# Fitting a helical minibinder to a cupin protein

The target, a cupin type-2 domain-containing protein from Bacillota, poses a mixed chemical problem. Its site combines aromatic and small nonpolar side chains on strands with loops carrying acids, histidines, hydrophobic groups and exposed backbone. A binder has to cover the greasy patches without leaving buried polar groups unpaired.

Target sequence: MSKSKIEERLFKISELACFDPNEGKKSFFYETDKTAGALWCLEPGQSVFKHSHTTSDDLWICVQGTGTFYPGHDEEVEITKGDLIISRPGEQHGMKNTGDERFVFVGVAGPHPMDLIVHD

Starting binder, 89 residues long: QRELSSSEFKKFAKEVQKEYQKAYEEYERSGSGISPREFVLKFMRKAFEKFLRRFKGVDFSRLLGGKEFSSEEEVYRAFLRRLNRELLV

The binder meets the site with three helices and a short tail. All structures and binding effects described here are calculated, and none is measured. Each mutant is compared with the parent sequence, the best design so far, and its mutations are carried forward only if it becomes the new parent.

## 1. Gln17 to Val and Arg85 to Leu

Changing Gln17 to Val in helix 1 and Arg85 to Leu in helix 3 is predicted to weaken binding greatly. Valine cannot reproduce glutamine's hydrogen bond to the backbone of target Leu116. Leucine still rests on target Phe28 but forfeits the salt bridge to Glu31. Either polar loss could be responsible.

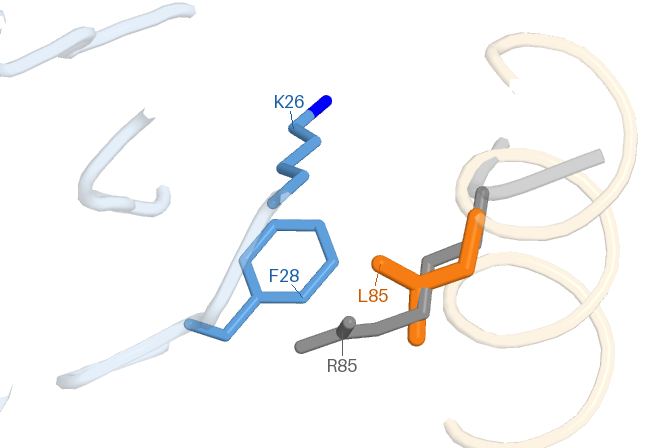
Arg85 to Leu beside target Lys26 and Phe28, with the old binder overlaid on the new pose, the old side chain gray, the new one orange and target residues blue. In every panel, a dashed line is a polar contact in that particular model; only those that persist from model to model count as bonds in the text.

## 2. Val40 to Ser and Arg81 to Asp

With Val40 to Ser in helix 2 and Arg81 to Asp in helix 3, the design is far less likely to bind, by the model. Its placement is too uncertain to assign new contacts. In the parent, Val40 touches target Thr54 and Pro113, while Arg81 pairs with target Asp33 beside Glu31. Lost nonpolar contact and repulsion between acids are both plausible costs.

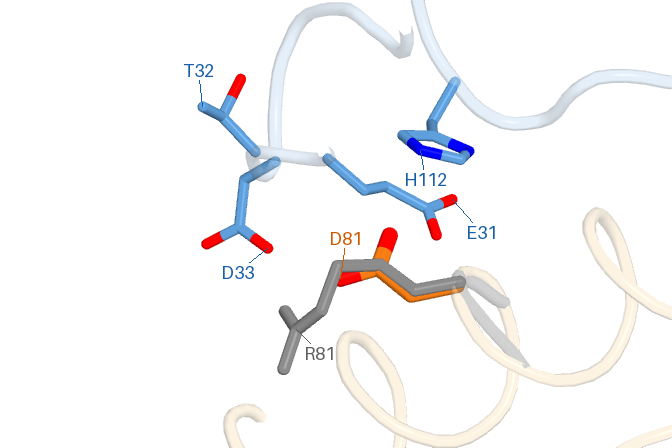
Arg81 to Asp, overlaid on the parent's pose, with target Glu31, Thr32, Asp33 and His112.

## 3. Leu80 to Pro and Leu87 to Glu

Leu80 to Pro and Leu87 to Glu, both in helix 3, are expected to hurt. Proline preserves the contact with target Pro113, but lacks an amide hydrogen and may strain the helix. Where Leu87 lies against target Asp115 and Leu116, glutamate only grazes Leu116, and its charge probably suits neither neighbor.

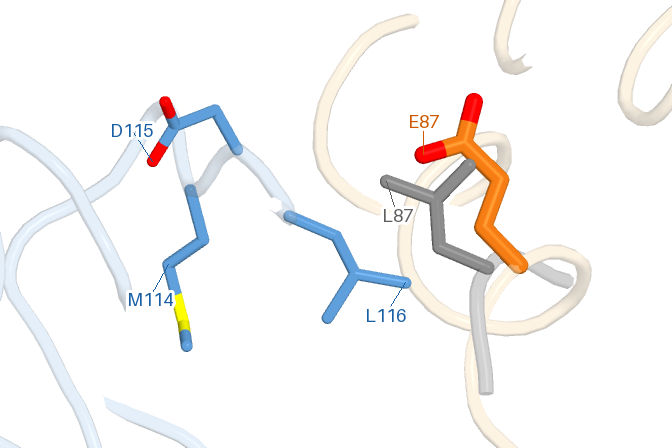
Leu87 to Glu near target Met114, Asp115 and Leu116.

## 4. Gln17 to Ile and Leu88 to Tyr

Predicted binding stays about level when Gln17 to Ile accompanies Leu88 to Tyr in the tail. Isoleucine touches target Leu116 without the hydrogen bond. Tyrosine leaves leucine's partners, target Trp40, Phe49, His51 and Leu116, for a strand surface including Phe28 and Ala38, and hydrogen bonds to the backbone of Gly107 and Val108. Gains and losses may cancel.

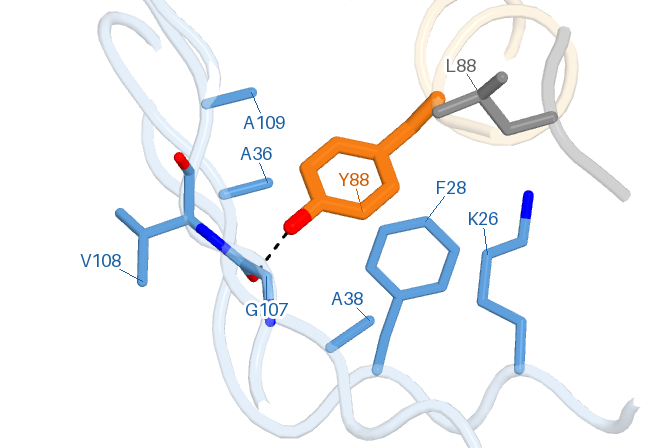
Leu88 to Tyr, with the old binder overlaid on the new pose, among target Phe28, Ala38, Gly107 and Val108.

## 5. Arg37 to Lys

Arg37 to Lys, in helix 2, is expected to make little difference. Both long, positive side chains lean on target Thr55, suggesting that arginine's guanidinium group is dispensable here.

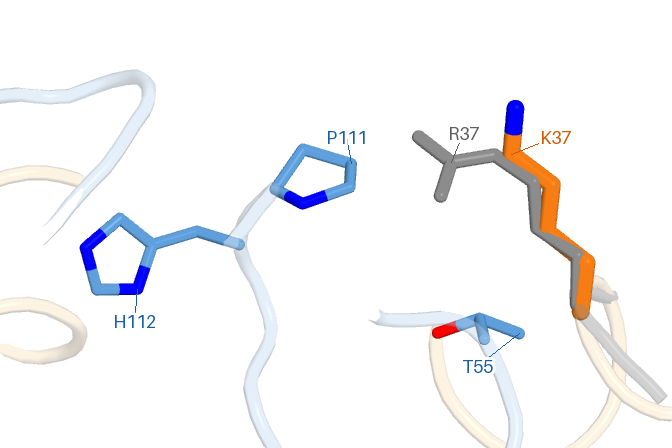
Arg37 to Lys beside target Thr55, Pro111 and His112.

## 6. Tyr20 to His

Tyr20 to His, in helix 1, is predicted to stabilize the complex, and this mutant becomes the parent sequence. Histidine retains tyrosine's hydrogen bond and packing with target Asp115 while giving up Thr54 and Ile117. The smaller ring may sit more comfortably beside the acid, although the contacts alone do not explain the gain.

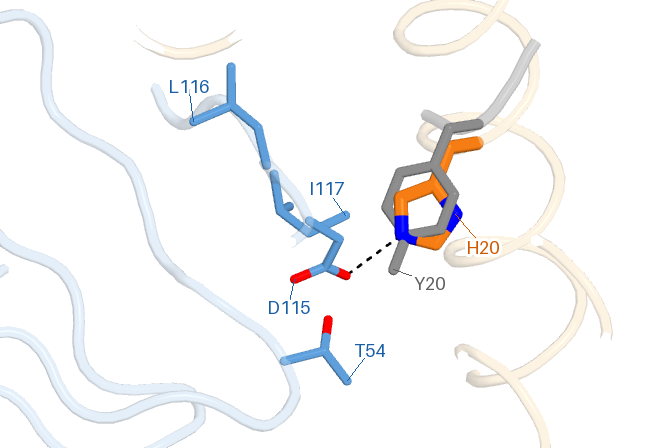
Tyr20 to His with target Thr54, Asp115, Leu116 and Ile117.

## 7. Val40 to Leu and Asn84 to Ser

Combining Val40 to Leu with Asn84 to Ser in helix 3 leaves the design about as likely to bind, by the model. Leucine trades target Thr54 for Thr55, staying on Pro113 and Asp115. Asparagine simply rests against target His112 and Met114, whereas serine hydrogen bonds to His112 and the Met114 backbone. Such bonds need not bring a net gain, since they replace bonds to water.

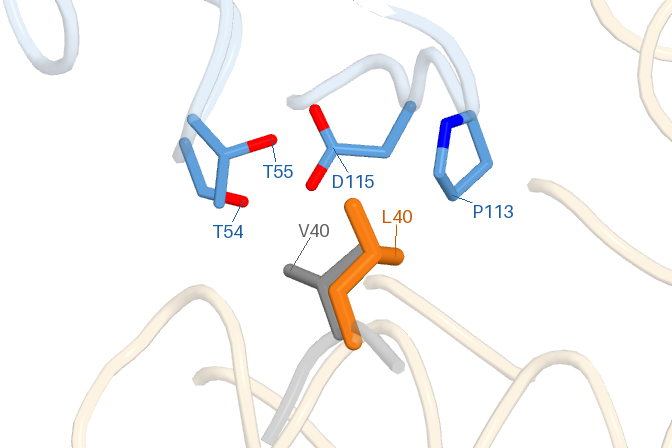
Val40 to Leu among target Thr54, Thr55, Pro113 and Asp115.

## 8. Gln21 to Val and Asn84 to Met

Gln21 to Val in helix 1, together with Asn84 to Met, is predicted to impair binding severely. Glutamine lies along target Ile117 and Val118 and bonds to the Val118 backbone, but the shorter valine finds no lasting partner. Methionine contacts target Met114 and Asp115 in place of His112 and Met114. The lost anchor and the longer, nonpolar residue at 84 may both contribute.

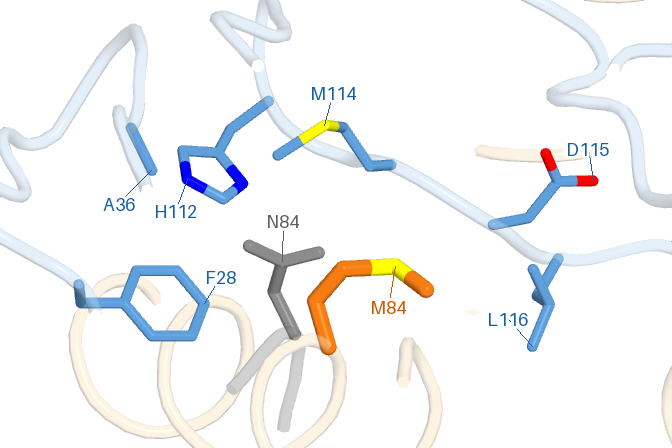
Asn84 to Met near target His112, Met114 and Asp115.

## 9. His20 to Phe and Leu88 to Ile

His20 to Phe with Leu88 to Ile is expected neither to help nor to hurt appreciably. Phenylalanine loses the hydrogen bond to target Asp115 but spreads across Thr54, Asp115 and Ile117, perhaps compensating through packing. Binder residue 88 shifts from target Leu116 to His53 and Met114, and its backbone bonds to target Lys26.

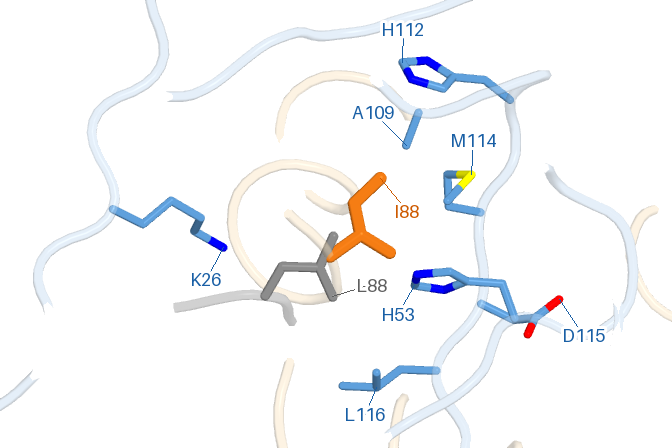
Leu88 to Ile with target Lys26, His53, Met114 and Leu116.

## 10. Arg37 to Thr

Changing Arg37 to Thr leaves predicted binding essentially unchanged. In this parent, arginine only skims target Thr55 and the stretch from Pro111 to Pro113, and threonine just brushes Thr55. As with lysine, the result suggests a peripheral position.

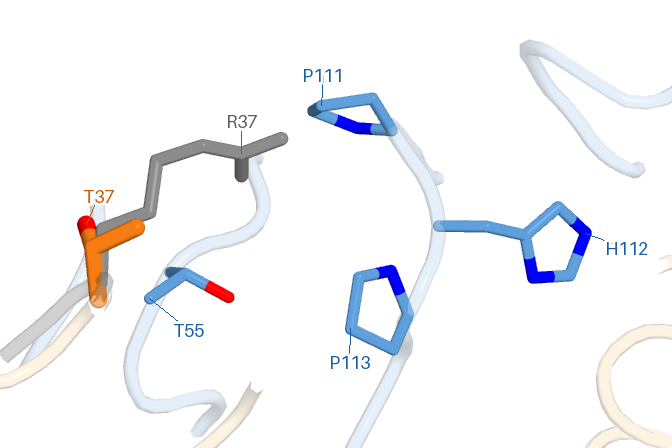
Arg37 to Thr near target Thr55, Pro111, His112 and Pro113.

## 11. Gln17 to Ser and Leu88 to Val

The pairing of Gln17 to Ser and Leu88 to Val is predicted to destabilize the complex. Serine is polar but apparently too short to keep glutamine's bond to the target Leu116 backbone. Valine leaves Leu116 for target Met114 and bonds through its backbone to target Lys26. Both mutations thus loosen the hold on Leu116, a possible cause of the decline.

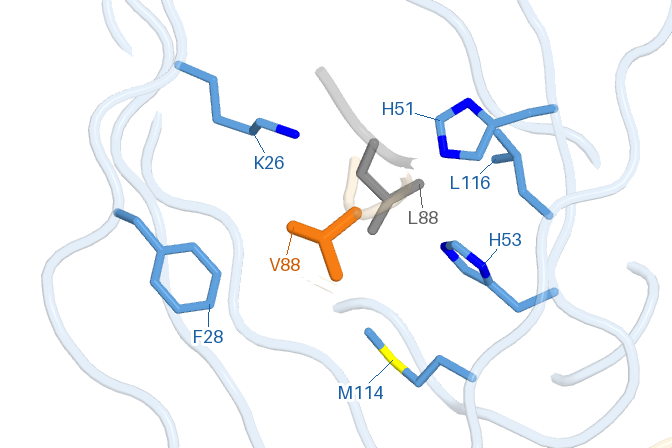
Leu88 to Val beside target Lys26, Met114 and Leu116.

## 12. Met44 to Arg and Leu88 to Tyr

Met44 to Arg in helix 2, made with Leu88 to Tyr, is predicted to weaken binding. Arginine exchanges methionine's packing on target Pro113 and Asp115 for a hydrogen bond to the Met114 backbone. Tyrosine moves from target Leu116 to Met114, without the broad strand contact seen in mutant 4. The same side chain can settle differently when its surroundings change.

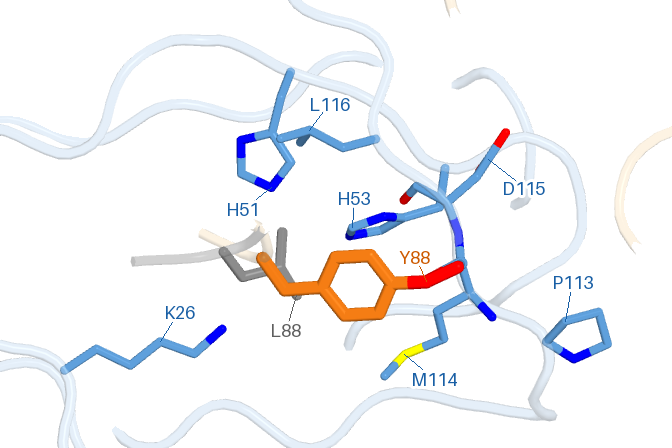
Leu88 to Tyr near target Lys26, Met114 and Leu116.

## 13. Leu41 to Arg and Leu87 to Phe

Leu41 to Arg in helix 2, made with Leu87 to Phe, is predicted to strengthen binding, so both enter the parent sequence. Arginine largely withdraws from target Pro113. Phenylalanine extends leucine's contact with target Leu116 across Met114 and Asp115, and binder Asn84 gains a bond to the Met114 backbone. The broader ring is a plausible source of the gain, but neither mutation is tested alone.

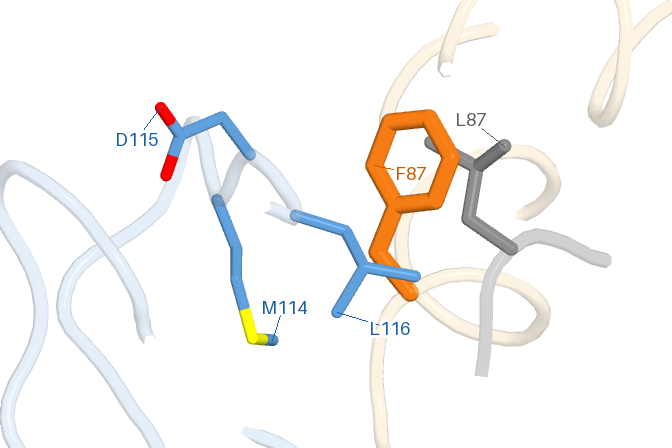
Leu87 to Phe with target Met114, Asp115 and Leu116.

## 14. Gln17 to Tyr and Asn84 to Met

A mutant carrying Gln17 to Tyr and Asn84 to Met is much less likely to bind, by the model. Tyrosine adds contact with target Val118, and methionine with target Phe28 and Ala36. However, the hydrogen bonds from the original amides to target His112 and the backbone of Leu116 and Met114 disappear. Extra packing seems a poor substitute here.

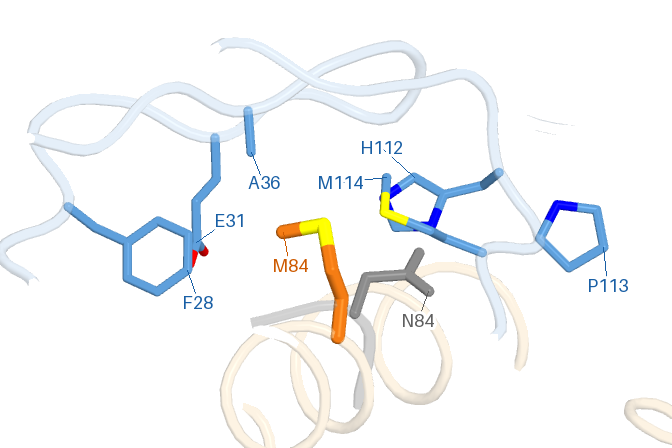
Asn84 to Met among target Phe28, Ala36, His112 and Met114.

## 15. Pro36 to Tyr

Pro36 to Tyr, in helix 2, is expected to hurt substantially. Proline hardly reaches target Thr54 and Thr55. Tyrosine presses on Thr54, while binder Val40 loses target Thr54 and Asp115 and binder Gln21 loses its packing on target Val118. The bulky ring may displace the binder, or proline may be needed to shape the helix.

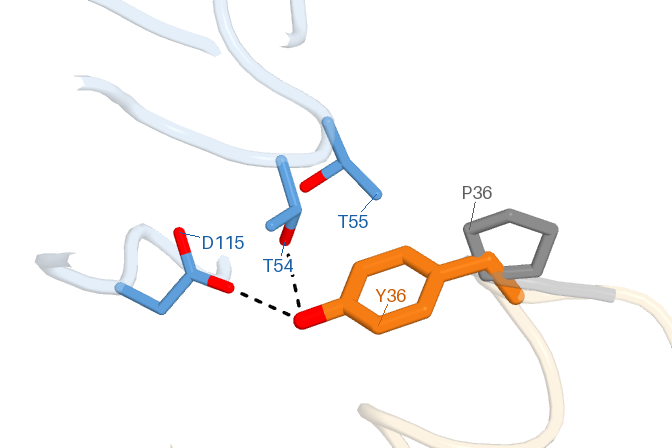
Pro36 to Tyr beside target Thr54, Thr55 and Asp115.

## 16. Glu86 to Tyr

In helix 3, Glu86 to Tyr is predicted to impair binding. Either residue makes only glancing contact with target Lys26 and Leu116, so local contacts offer no explanation. The effect may be indirect, as binder Asn84 loses its packing and hydrogen bond with target Met114.

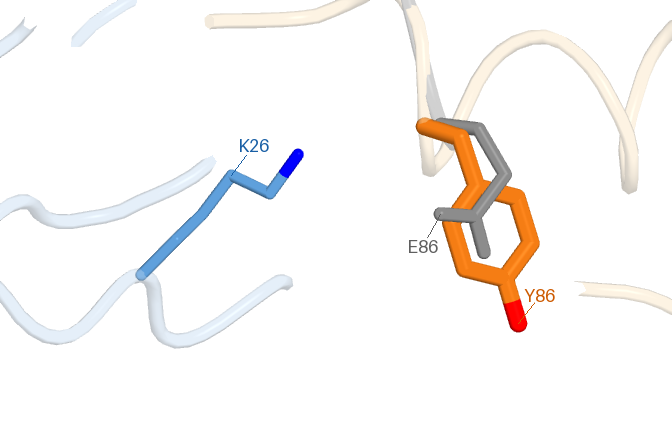
Glu86 to Tyr near target Lys26.

## 17. Leu80 to Val and Asn84 to Ser

Together, Leu80 to Val and Asn84 to Ser are predicted to improve binding, and both are kept. Valine stays on target Pro113. Serine drops the hydrogen bond to target His112 but preserves packing on His112 and Met114 and the bond to the Met114 backbone. Binder Phe43 now reaches target Asp115, and binder Met44 returns to Pro113. Smaller side chains may let the helices settle better, though their separate contributions are unknown.

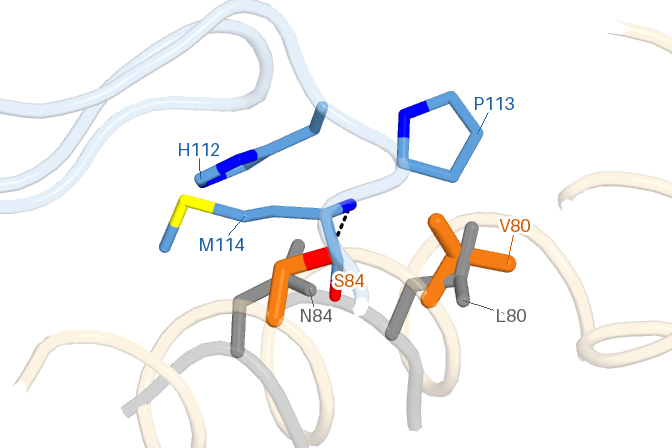
Asn84 to Ser and Leu80 to Val with target His112, Pro113 and Met114.

## The resulting design

Mutant 17 is the best overall, combining Tyr20 to His, Leu41 to Arg, Leu80 to Val, Asn84 to Ser and Leu87 to Phe. It is predicted to bind far better than the starting design, and its interface is modelled with confidence.

Final sequence: QRELSSSEFKKFAKEVQKEHQKAYEEYERSGSGISPREFVRKFMRKAFEKFLRRFKGVDFSRLLGGKEFSSEEEVYRAFVRRLSREFLV

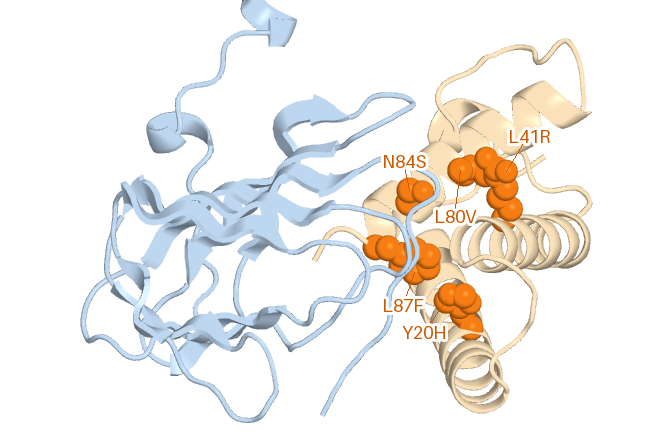
The final complex, with the target pale blue, the binder pale orange and side chains that differ from the start as orange spheres.

## What this target wants from a binder

The predictions favor a binder that follows the target loop from His112 to Val118 and pairs with its backbone. Glutamines at binder positions 17 and 21 and a small polar residue at 84 supply those bonds, while histidine at 20 engages target Asp115.

Around them, the favored design places nonpolar Val40, Met44 and Val80 on target Pro113, and aromatic Phe87 against target Asp115 and Leu116. Binder Arg81 and Arg85 complement the target's acidic Glu31 and Asp33. In the tail, hydrophobic Leu88 and Val89 cover target surface that includes Phe28 and Phe49. Binder position 37 tolerates both lysine and threonine.

The clearest changes to avoid are tyrosine at binder positions 36 and 86, each predicted to hurt on its own despite little initial contact. Paired mutations argue, less directly, against methionine at 84, acids at 81 or 87, proline at 80, arginine at 44, and giving up the glutamines' hydrogen bonds or the arginines' salt bridges.